The target is a TPR repeat-containing protein from Methanohalophilus, possibly a single domain of it.

Target sequence: MEGMAAEKWFQLGFHAEYPEDKIRCYSRVLEVEKDSLIWDNEAIALVWTNKGIAHSDLTEYQEAIRCFDHALELDGNNPDIWYNRGIVYS

Starting minibinder sequence: MTEEERRARITRSELLSFALGLINLMRKMLEDPEFRSSEENREAVEDRRRTIRELRELIKERDLPEGFSRLIDEADRTFREVERVFRR

The predicted pose of the binder on its target:
Amino acid sequence: MEGMAAEKWFQLGFHAEYPEDKIRCYSRVLEVEKDSLIWDNEAIALVWTNKGIAHSDLTEYQEAIRCFDHALELDGNNPDIWYNRGIVYS
Amino acid sequence: MTEEERRARITRSELLSFALGLINLMRKMLEDPEFRSSEENREAVEDRRRTIRELRELIKERDLPEGFSRLIDEADRTFREVERVFRR
């Protein structure tokens, strides 16, 4: 069961209609015990990015930037993370 | 919100995370016999794979950059490798 709880939360967040639900679900992905082969640093960085985008959709820009900064610490060479961070500052 | 409106709201980052997750799950299937022997785990992987077919259409509809298609193609190749290795 370890690692698959994160997959269930991710699927719920991915398919969620509202940004608030996405934030809740993606936060759960980040909190639960995870299989490190499935949830490597690049995958976790993208979950932080997805959470940040959901915060940005709610105009919670400080929270969005914090999420993107977490993502960049894990995967600083990912241009999609930098792109999303730049949108918030624009 | 309709299904079409929901699909329209899927972000680039969500597409990337979905495809990467499928690749990582497929690699886990290849490397871990206990993981792949679980019907629950196989079903979870298949659920992601099934959605990827829809994501290909979304990429075409939005005219997204070629990098998206390449990532989806990699996920598909990884899945086909799993099928080839463990079906015969």
């Amino acid at each position: 069961m370890e690692g698959m709880a994160a997959e269930k939360w991710f699927q719920l967040g991915f398919h969620a209609e509202y940004p608030e639900d996405k934030i809740r679900c993606y936060s759960r992905v980040l909190e639960v015990e995870k299989d490190s082969l499935i949830w490597d640093n690049e995958a976790i960085a993208l979950v932080w990015t997805n959470k940040g985008i959901a915060h940005s959709d709610l105009t919670e820009y400080q929270e969005a930037i914090r999420c993107f900064d977490h993502a960049l610490e894990l995967d600083g060479n990912n241009p999609d993370i930098w792109y999303n961070r730049g949108i918030v500052y624009s | 919100m309709t299904e079409e409106e929901r699909r329209a709201r899927i972000t680039r980052s969500e597409l990337l995370s979905f495809a990467l997750g499928l690749i990582n799950l497929m690699r886990k299937m290849l490397e871990d016999p206990e993981f792949r022997s679980s019907e629950e785990n196989r079903e979870a992987v298949e659920d992601r794979r099934r959605t990827i077919r829809e994501l290909r259409e979304l990429i075409k509809e939005r005219d997204l950059p070629e990098g998206f298609s390449r990532l989806i193609d990699e996920a598909d190749r990884t899945f086909r490798e799993v099928e080839r290795v463990f079906r015969r």

All structures and binding effects described here were computed, not measured.

The first candidate carried L55Y. The binder's Leu55 had packed against the target's Phe14. Predicted binding was far weaker than for the starting design, which remained the baseline. The model could not place the binder reliably, perhaps because a larger, hydroxyl-bearing ring did not fit where leucine had.

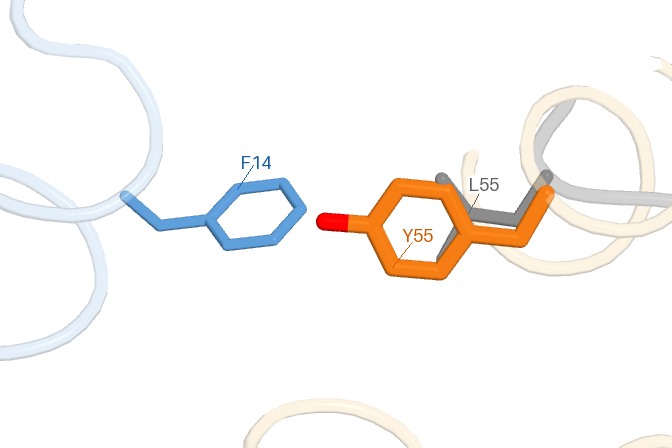
L55Y laid onto the baseline pose near the target's Phe14, with the old side chain gray, the new one orange and target residues blue. Throughout, dashed lines are the polar contacts of just the one model drawn; a bond that most other predictions lack is treated as absent in the text.

The next candidate combined L20F, K28R, A44V and R48K. On the target, Leu20 had packed against Glu42 and Ala43, while Lys28 had lain along Leu37 and Ile38 and formed a salt bridge with Asp35. Ala44 had grazed the target's Met4 and Glu7, and Arg48 had paired with its Glu7 and rested on its Phe10. The set was predicted to be severely damaging, and no dependable pose emerged. Both positive charges were preserved, so added bulk or altered reach may have been responsible.

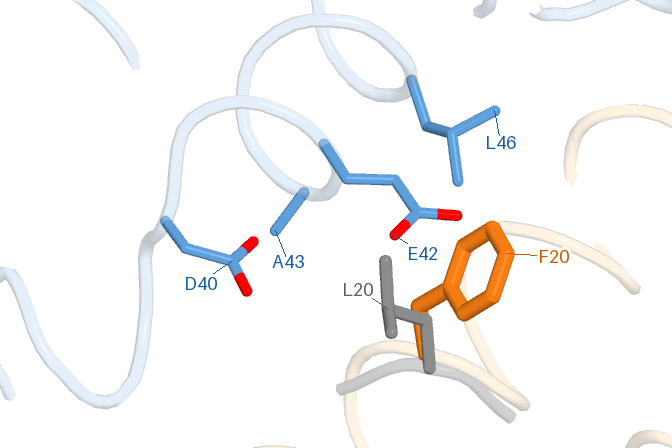
L20F laid onto the baseline pose beside the target's Asp40, Glu42, Ala43 and Leu46.

T2S changed a binder loop residue that had no lasting contact with the target. It was predicted to be tolerated, and the baseline stood. Serine made no steady contact either, so the lost methyl group probably mattered little.

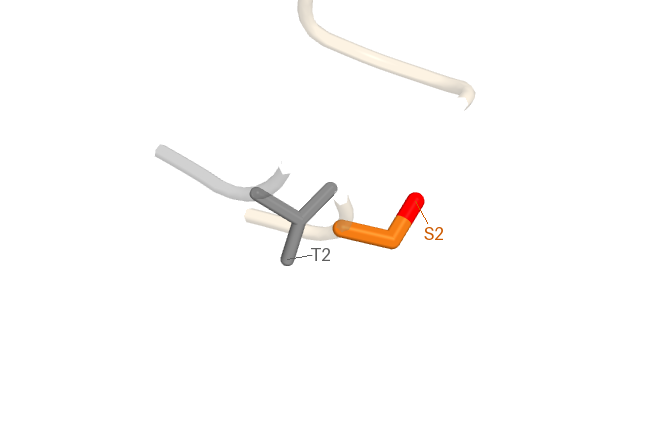
T2S, with no target residue close enough to draw.

R6H, E31M, R48L and L55F were tested together. Arg6 had no steady partner, Glu31 had brushed the target's Leu37, Arg48 had engaged its Glu7 and Phe10, and Leu55 its Phe14. This candidate was far less likely to bind, by the model, and its position was uncertain. Leucine could not replace the salt bridge at 48, and 55 again held an aromatic ring; either might have contributed.

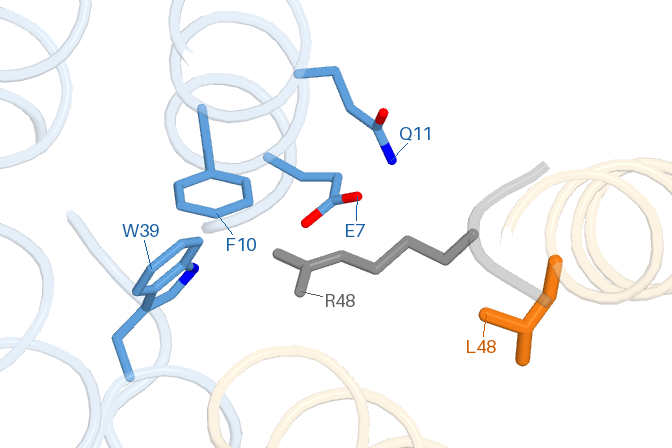
R48L laid onto the baseline pose near the target's Glu7, Phe10, Gln11 and Trp39.

Another candidate introduced charges through L16E, F18D, L20R and N41R. Leu16 had lightly touched the target's Leu46 and Asp80, and Phe18 had packed on its Phe10, Gln11 and Phe14. Leu20 had met the target's Glu42 and Ala43, and Asn41 its Met4. The combination was computed to be highly unfavorable, with no reliable pose. Burying charged groups against largely nonpolar surfaces was a plausible cost.

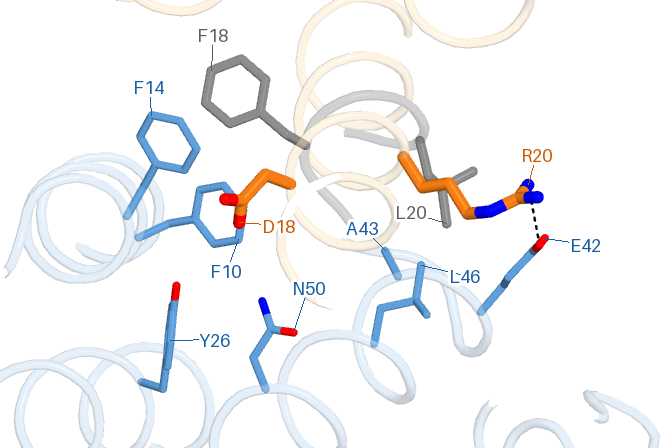
L20R and F18D with target residues including Phe10, Phe14, Glu42 and Ala43.

R9L, E14Q, F18L and A44I came next. The binder's Glu14 had formed a salt bridge with the target's Lys22, hydrogen-bonded to its Tyr26 and, through a backbone bond, to its Asn50, and packed on its Phe14 and Asn50. Phe18 had covered the target's aromatic pair, Phe10 and Phe14, along with Gln11. Arg9 had only skimmed the target's Glu17 and Pro19, and Ala44 its Met4 and Glu7. The mutations were predicted to weaken binding greatly, and the model settled on no pose. Losing the charge at 14 or the ring at 18 could have been the cause.

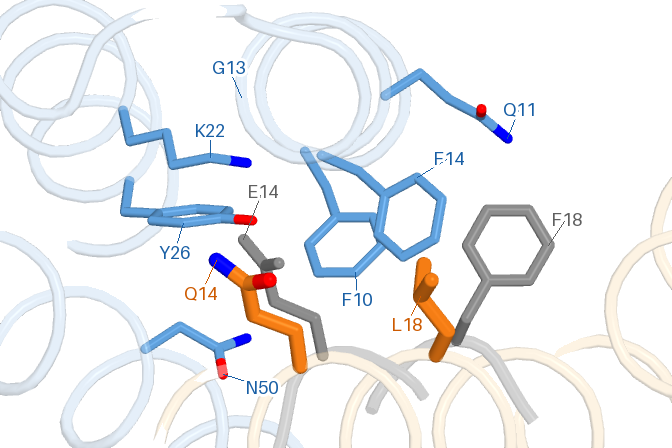
E14Q and F18L laid onto the baseline pose near the target's Phe10, Phe14, Lys22, Tyr26 and Asn50.

The following candidate held S17T, F18W, L20F and K28N. Ser17 had hydrogen-bonded to the target's Asn50 and packed against its Phe10 and Leu46. Phe18 had sat on the target's aromatic pair, Leu20 on its Glu42 and Ala43, and Lys28 on its Asp35 loop. Predicted binding was much weaker, without a trustworthy placement. Enlarging three neighboring side chains may have crowded the interface, and asparagine could not keep the salt bridge.

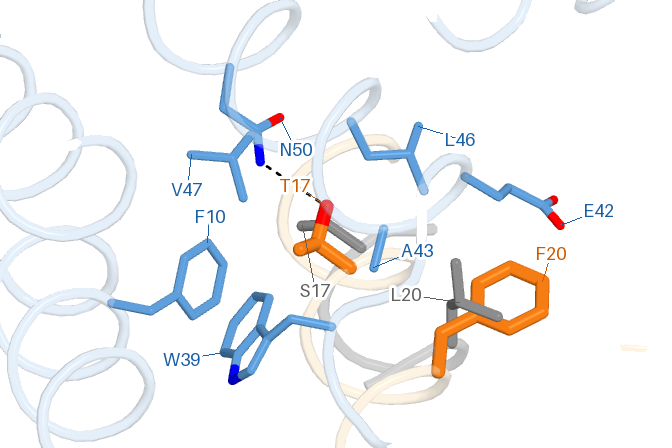
L20F and S17T with target residues including Phe10, Glu42, Ala43, Leu46 and Asn50.

L16I altered a binder residue in slight contact with the target's Leu46 and Asp80. It was computed to be neutral and was not kept. Isoleucine grazed the same residues, suggesting that this position had room for either shape.

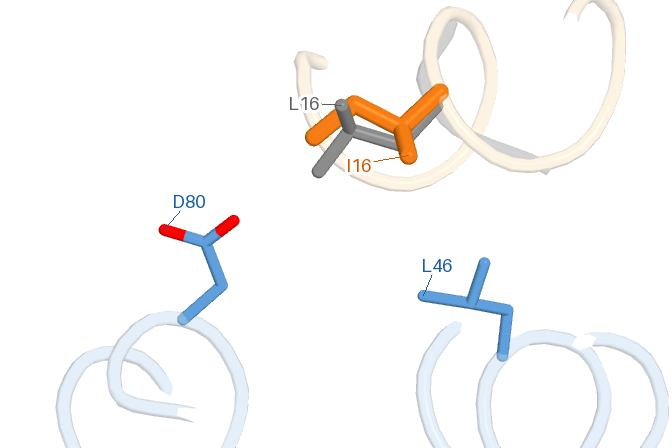
L16I beside the target's Leu46 and Asp80.

S17L replaced the binder serine that had bonded to the target's Asn50 and nestled against its Phe10 and Leu46. On its own, this mutation was predicted to be very damaging, leaving no credible pose. Leucine has no hydroxyl and needs more room, so the site likely called for a small, polar side chain.

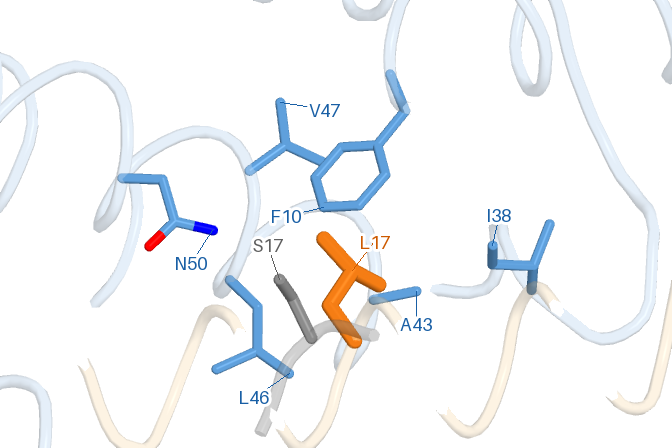
S17L among target residues including Phe10, Leu46 and Asn50.

S69R lay in the binder's fifth helix, where serine had no steady target contact. It was predicted to be advantageous, and this candidate became the baseline. Arg69 made no steady contact either, so the interface did not explain the gain. An effect on the binder's own helix or overall charge was possible.

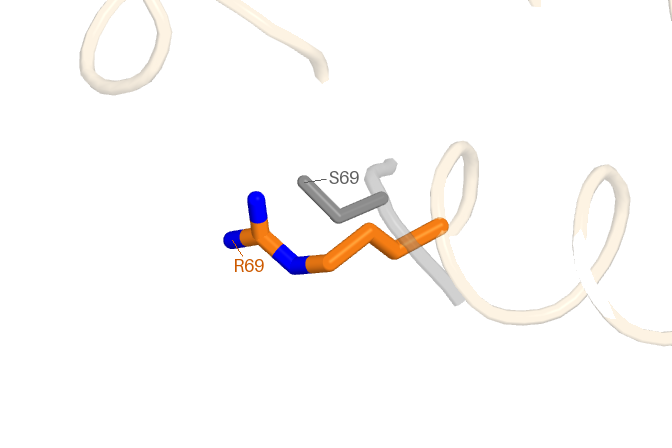
S69R, with no target residue within drawing range.

T51L, K60R, D76E and F86V were added to that baseline. Thr51 had brushed the target's Phe14 and His15, and the other three had no steady contacts. The set was predicted to strengthen binding, and all four were carried forward. Leu51 now packed on the target's Phe14 and Leu16 on its Leu46, while Phe18 lost the target's Gln11 and Leu55 no longer packed on its Phe14. The other new residues stayed out of steady contact. Better nonpolar cover of the target's Phe14 was a plausible reason, although T51L was never tested alone.

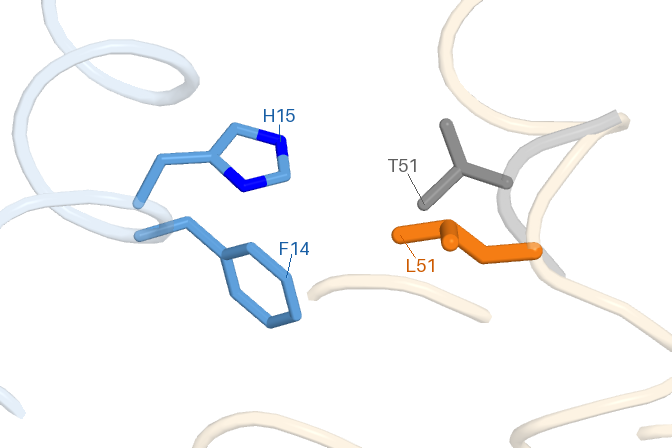
T51L next to the target's Phe14 and His15.

E14M, S17L, F18L and L25K all fell in the binder's second helix. Glu14 had bonded to the target's Lys22, Tyr26 and Asn50, and Ser17 to the same Asn50. Phe18 had packed on the target's aromatic pair, and Leu25 on its Ile38. The model rated this candidate much less likely to bind and found no convincing pose. S17L might have sufficed, given its earlier result, and methionine also removed the charge facing the target's Lys22.

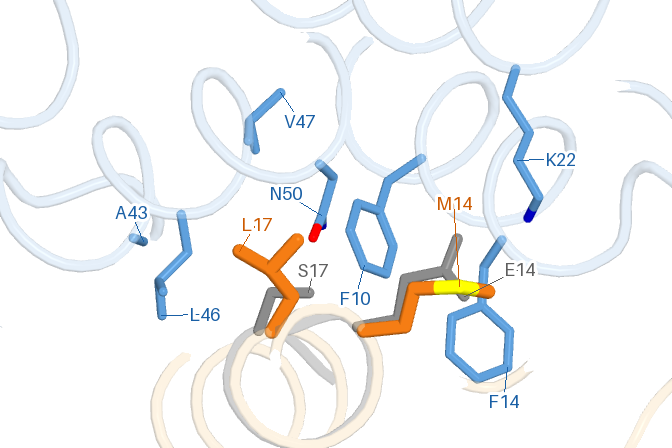
S17L and E14M laid onto the baseline pose near the target's Phe10, Phe14, Lys22, Leu46 and Asn50.

M1V shortened the binder's first residue, which had packed against the target's Glu17. It was computed to be strongly unfavorable. Valine made no steady contact, perhaps for lack of reach, but that loss at a chain end hardly explained so large a drop.

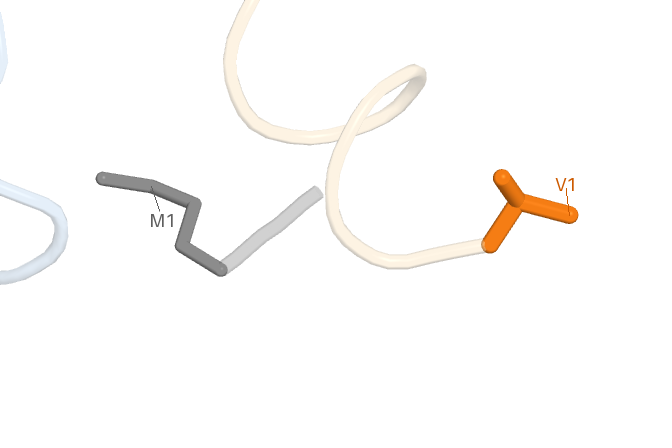
M1V with the old binder laid onto the new pose and no target residue close enough to draw.

A further candidate carried F18Y, N24R, K28H and F68L. Phe18 had lain on the target's aromatic pair, and Asn24 had packed on its Ile38 and hydrogen-bonded to that residue's backbone and to Asp40. Lys28 had engaged the target's Asp35, Leu37 and Ile38, and Phe68 had grazed its Asp80. Predicted binding was weaker, so the baseline stayed.

The pose shifted. Tyr18 kept the aromatic pair and reached the target's Gln11. Arg24 packed on the target's Ile38 and Asp40 and formed salt bridges with its Asp40 and Glu42, but lost the backbone bond. His28 retained only the target's Ile38, and Leu68 had no steady contact. The binder's Leu25 moved from the target's Ile38 to its Glu7, Met29 gained its Met1, and Leu51 its Gln11. Leu16 lost the target's Asp80, and Ser17 its Leu46. The new contacts apparently did not make up for the looser hold on the target's Asp35–Asp40 loop.

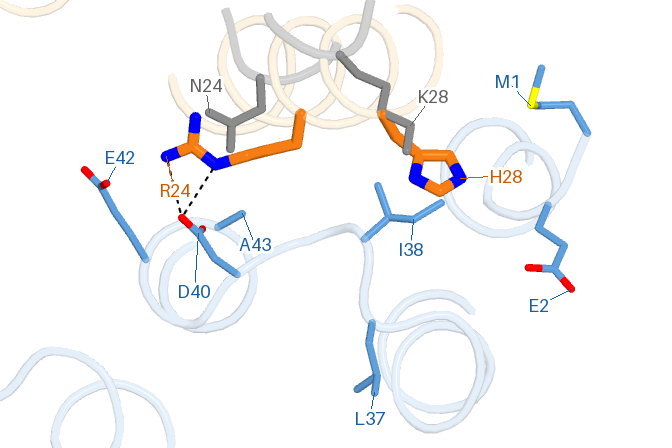
N24R and K28H with target residues including Leu37, Ile38, Asp40 and Glu42.

F18K changed only the binder ring that had packed on the target's Phe10 and Phe14. It was predicted to weaken binding sharply, and the complex could not be modelled with confidence. A flexible, charged chain was probably a poor partner for two aromatic rings.

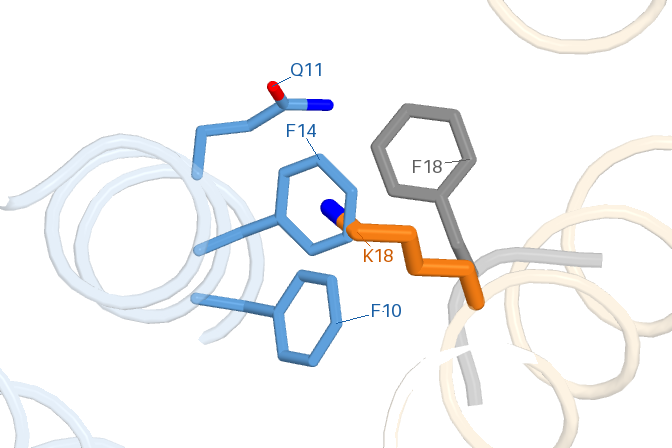
F18K laid onto the baseline pose near the target's Phe10, Gln11 and Phe14.

L20M, N24G, E34I and F35K were then combined. Leu20 had touched the target's Glu42 and Ala43, Asn24 its Ile38 and Asp40, and Phe35 its Met4 and Ile38; Glu34 had no steady partner. The set was predicted to be heavily damaging and gave no reliable pose. Glycine removed side-chain hydrogen bonds and may have loosened the helix, while lysine put a charge on a nonpolar patch, but these effects could not be separated.

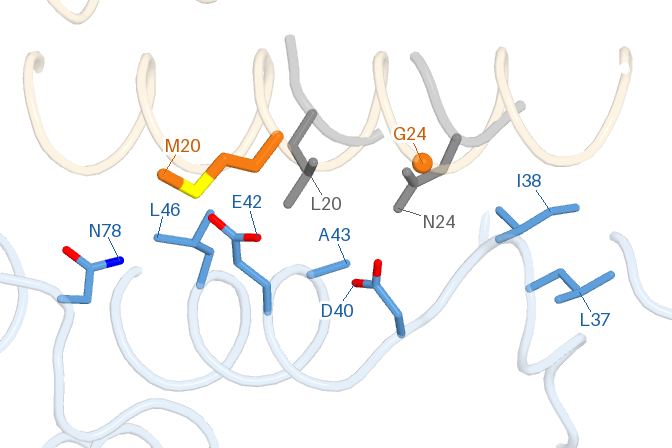
L20M and N24G laid onto the baseline pose near the target's Ile38, Asp40, Glu42 and Ala43.

The best design carried T51L, K60R, S69R, D76E and F86V. Its predicted binding was far stronger than that of the start, and its interface was modelled with confidence.

Final sequence: MTEEERRARITRSELLSFALGLINLMRKMLEDPEFRSSEENREAVEDRRRLIRELRELIRERDLPEGFRRLIDEAERTFREVERVVRR

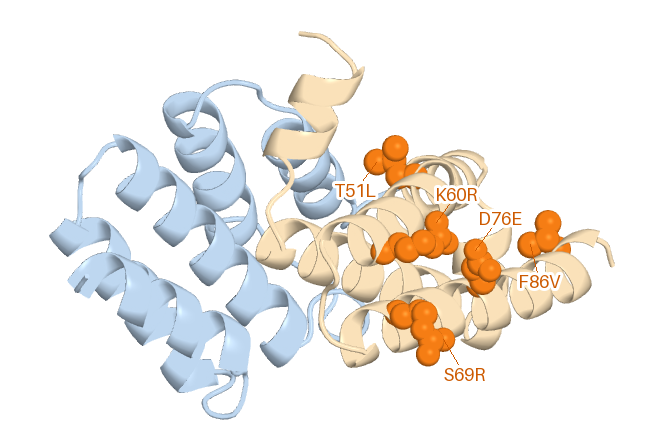
The final complex, with the target pale blue, the binder pale orange and the side chains that differ from the start as orange spheres.

The predictions favored a binder that covered the target's Phe10 and Phe14 with nonpolar side chains, notably an aromatic ring at 18 and probably leucine at 51, and kept a small hydrogen-bonding residue at 17 facing the target's Asn50. Single mutations argued against lysine at 18, leucine at 17, tyrosine at 55 and, less explicably, valine in place of the binder's Met1.

Evidence from combined mutations also favored keeping the binder's Glu14 for the target's Lys22 and Tyr26, Asn24 and Lys28 for its Asp35–Asp40 loop, and Arg48 for its Glu7. Nonpolar Leu20 suited the target's Ala43 surface, and Leu25 and Phe35 its Ile38. The binder's Arg12 and Ser13 bonded to the target's Asp80 and Asn50 but were never varied. Overall, the model favored leaving the second helix's main contacts intact, avoiding extra bulk or buried charge there, and seeking gains at the rim of the interface or away from it.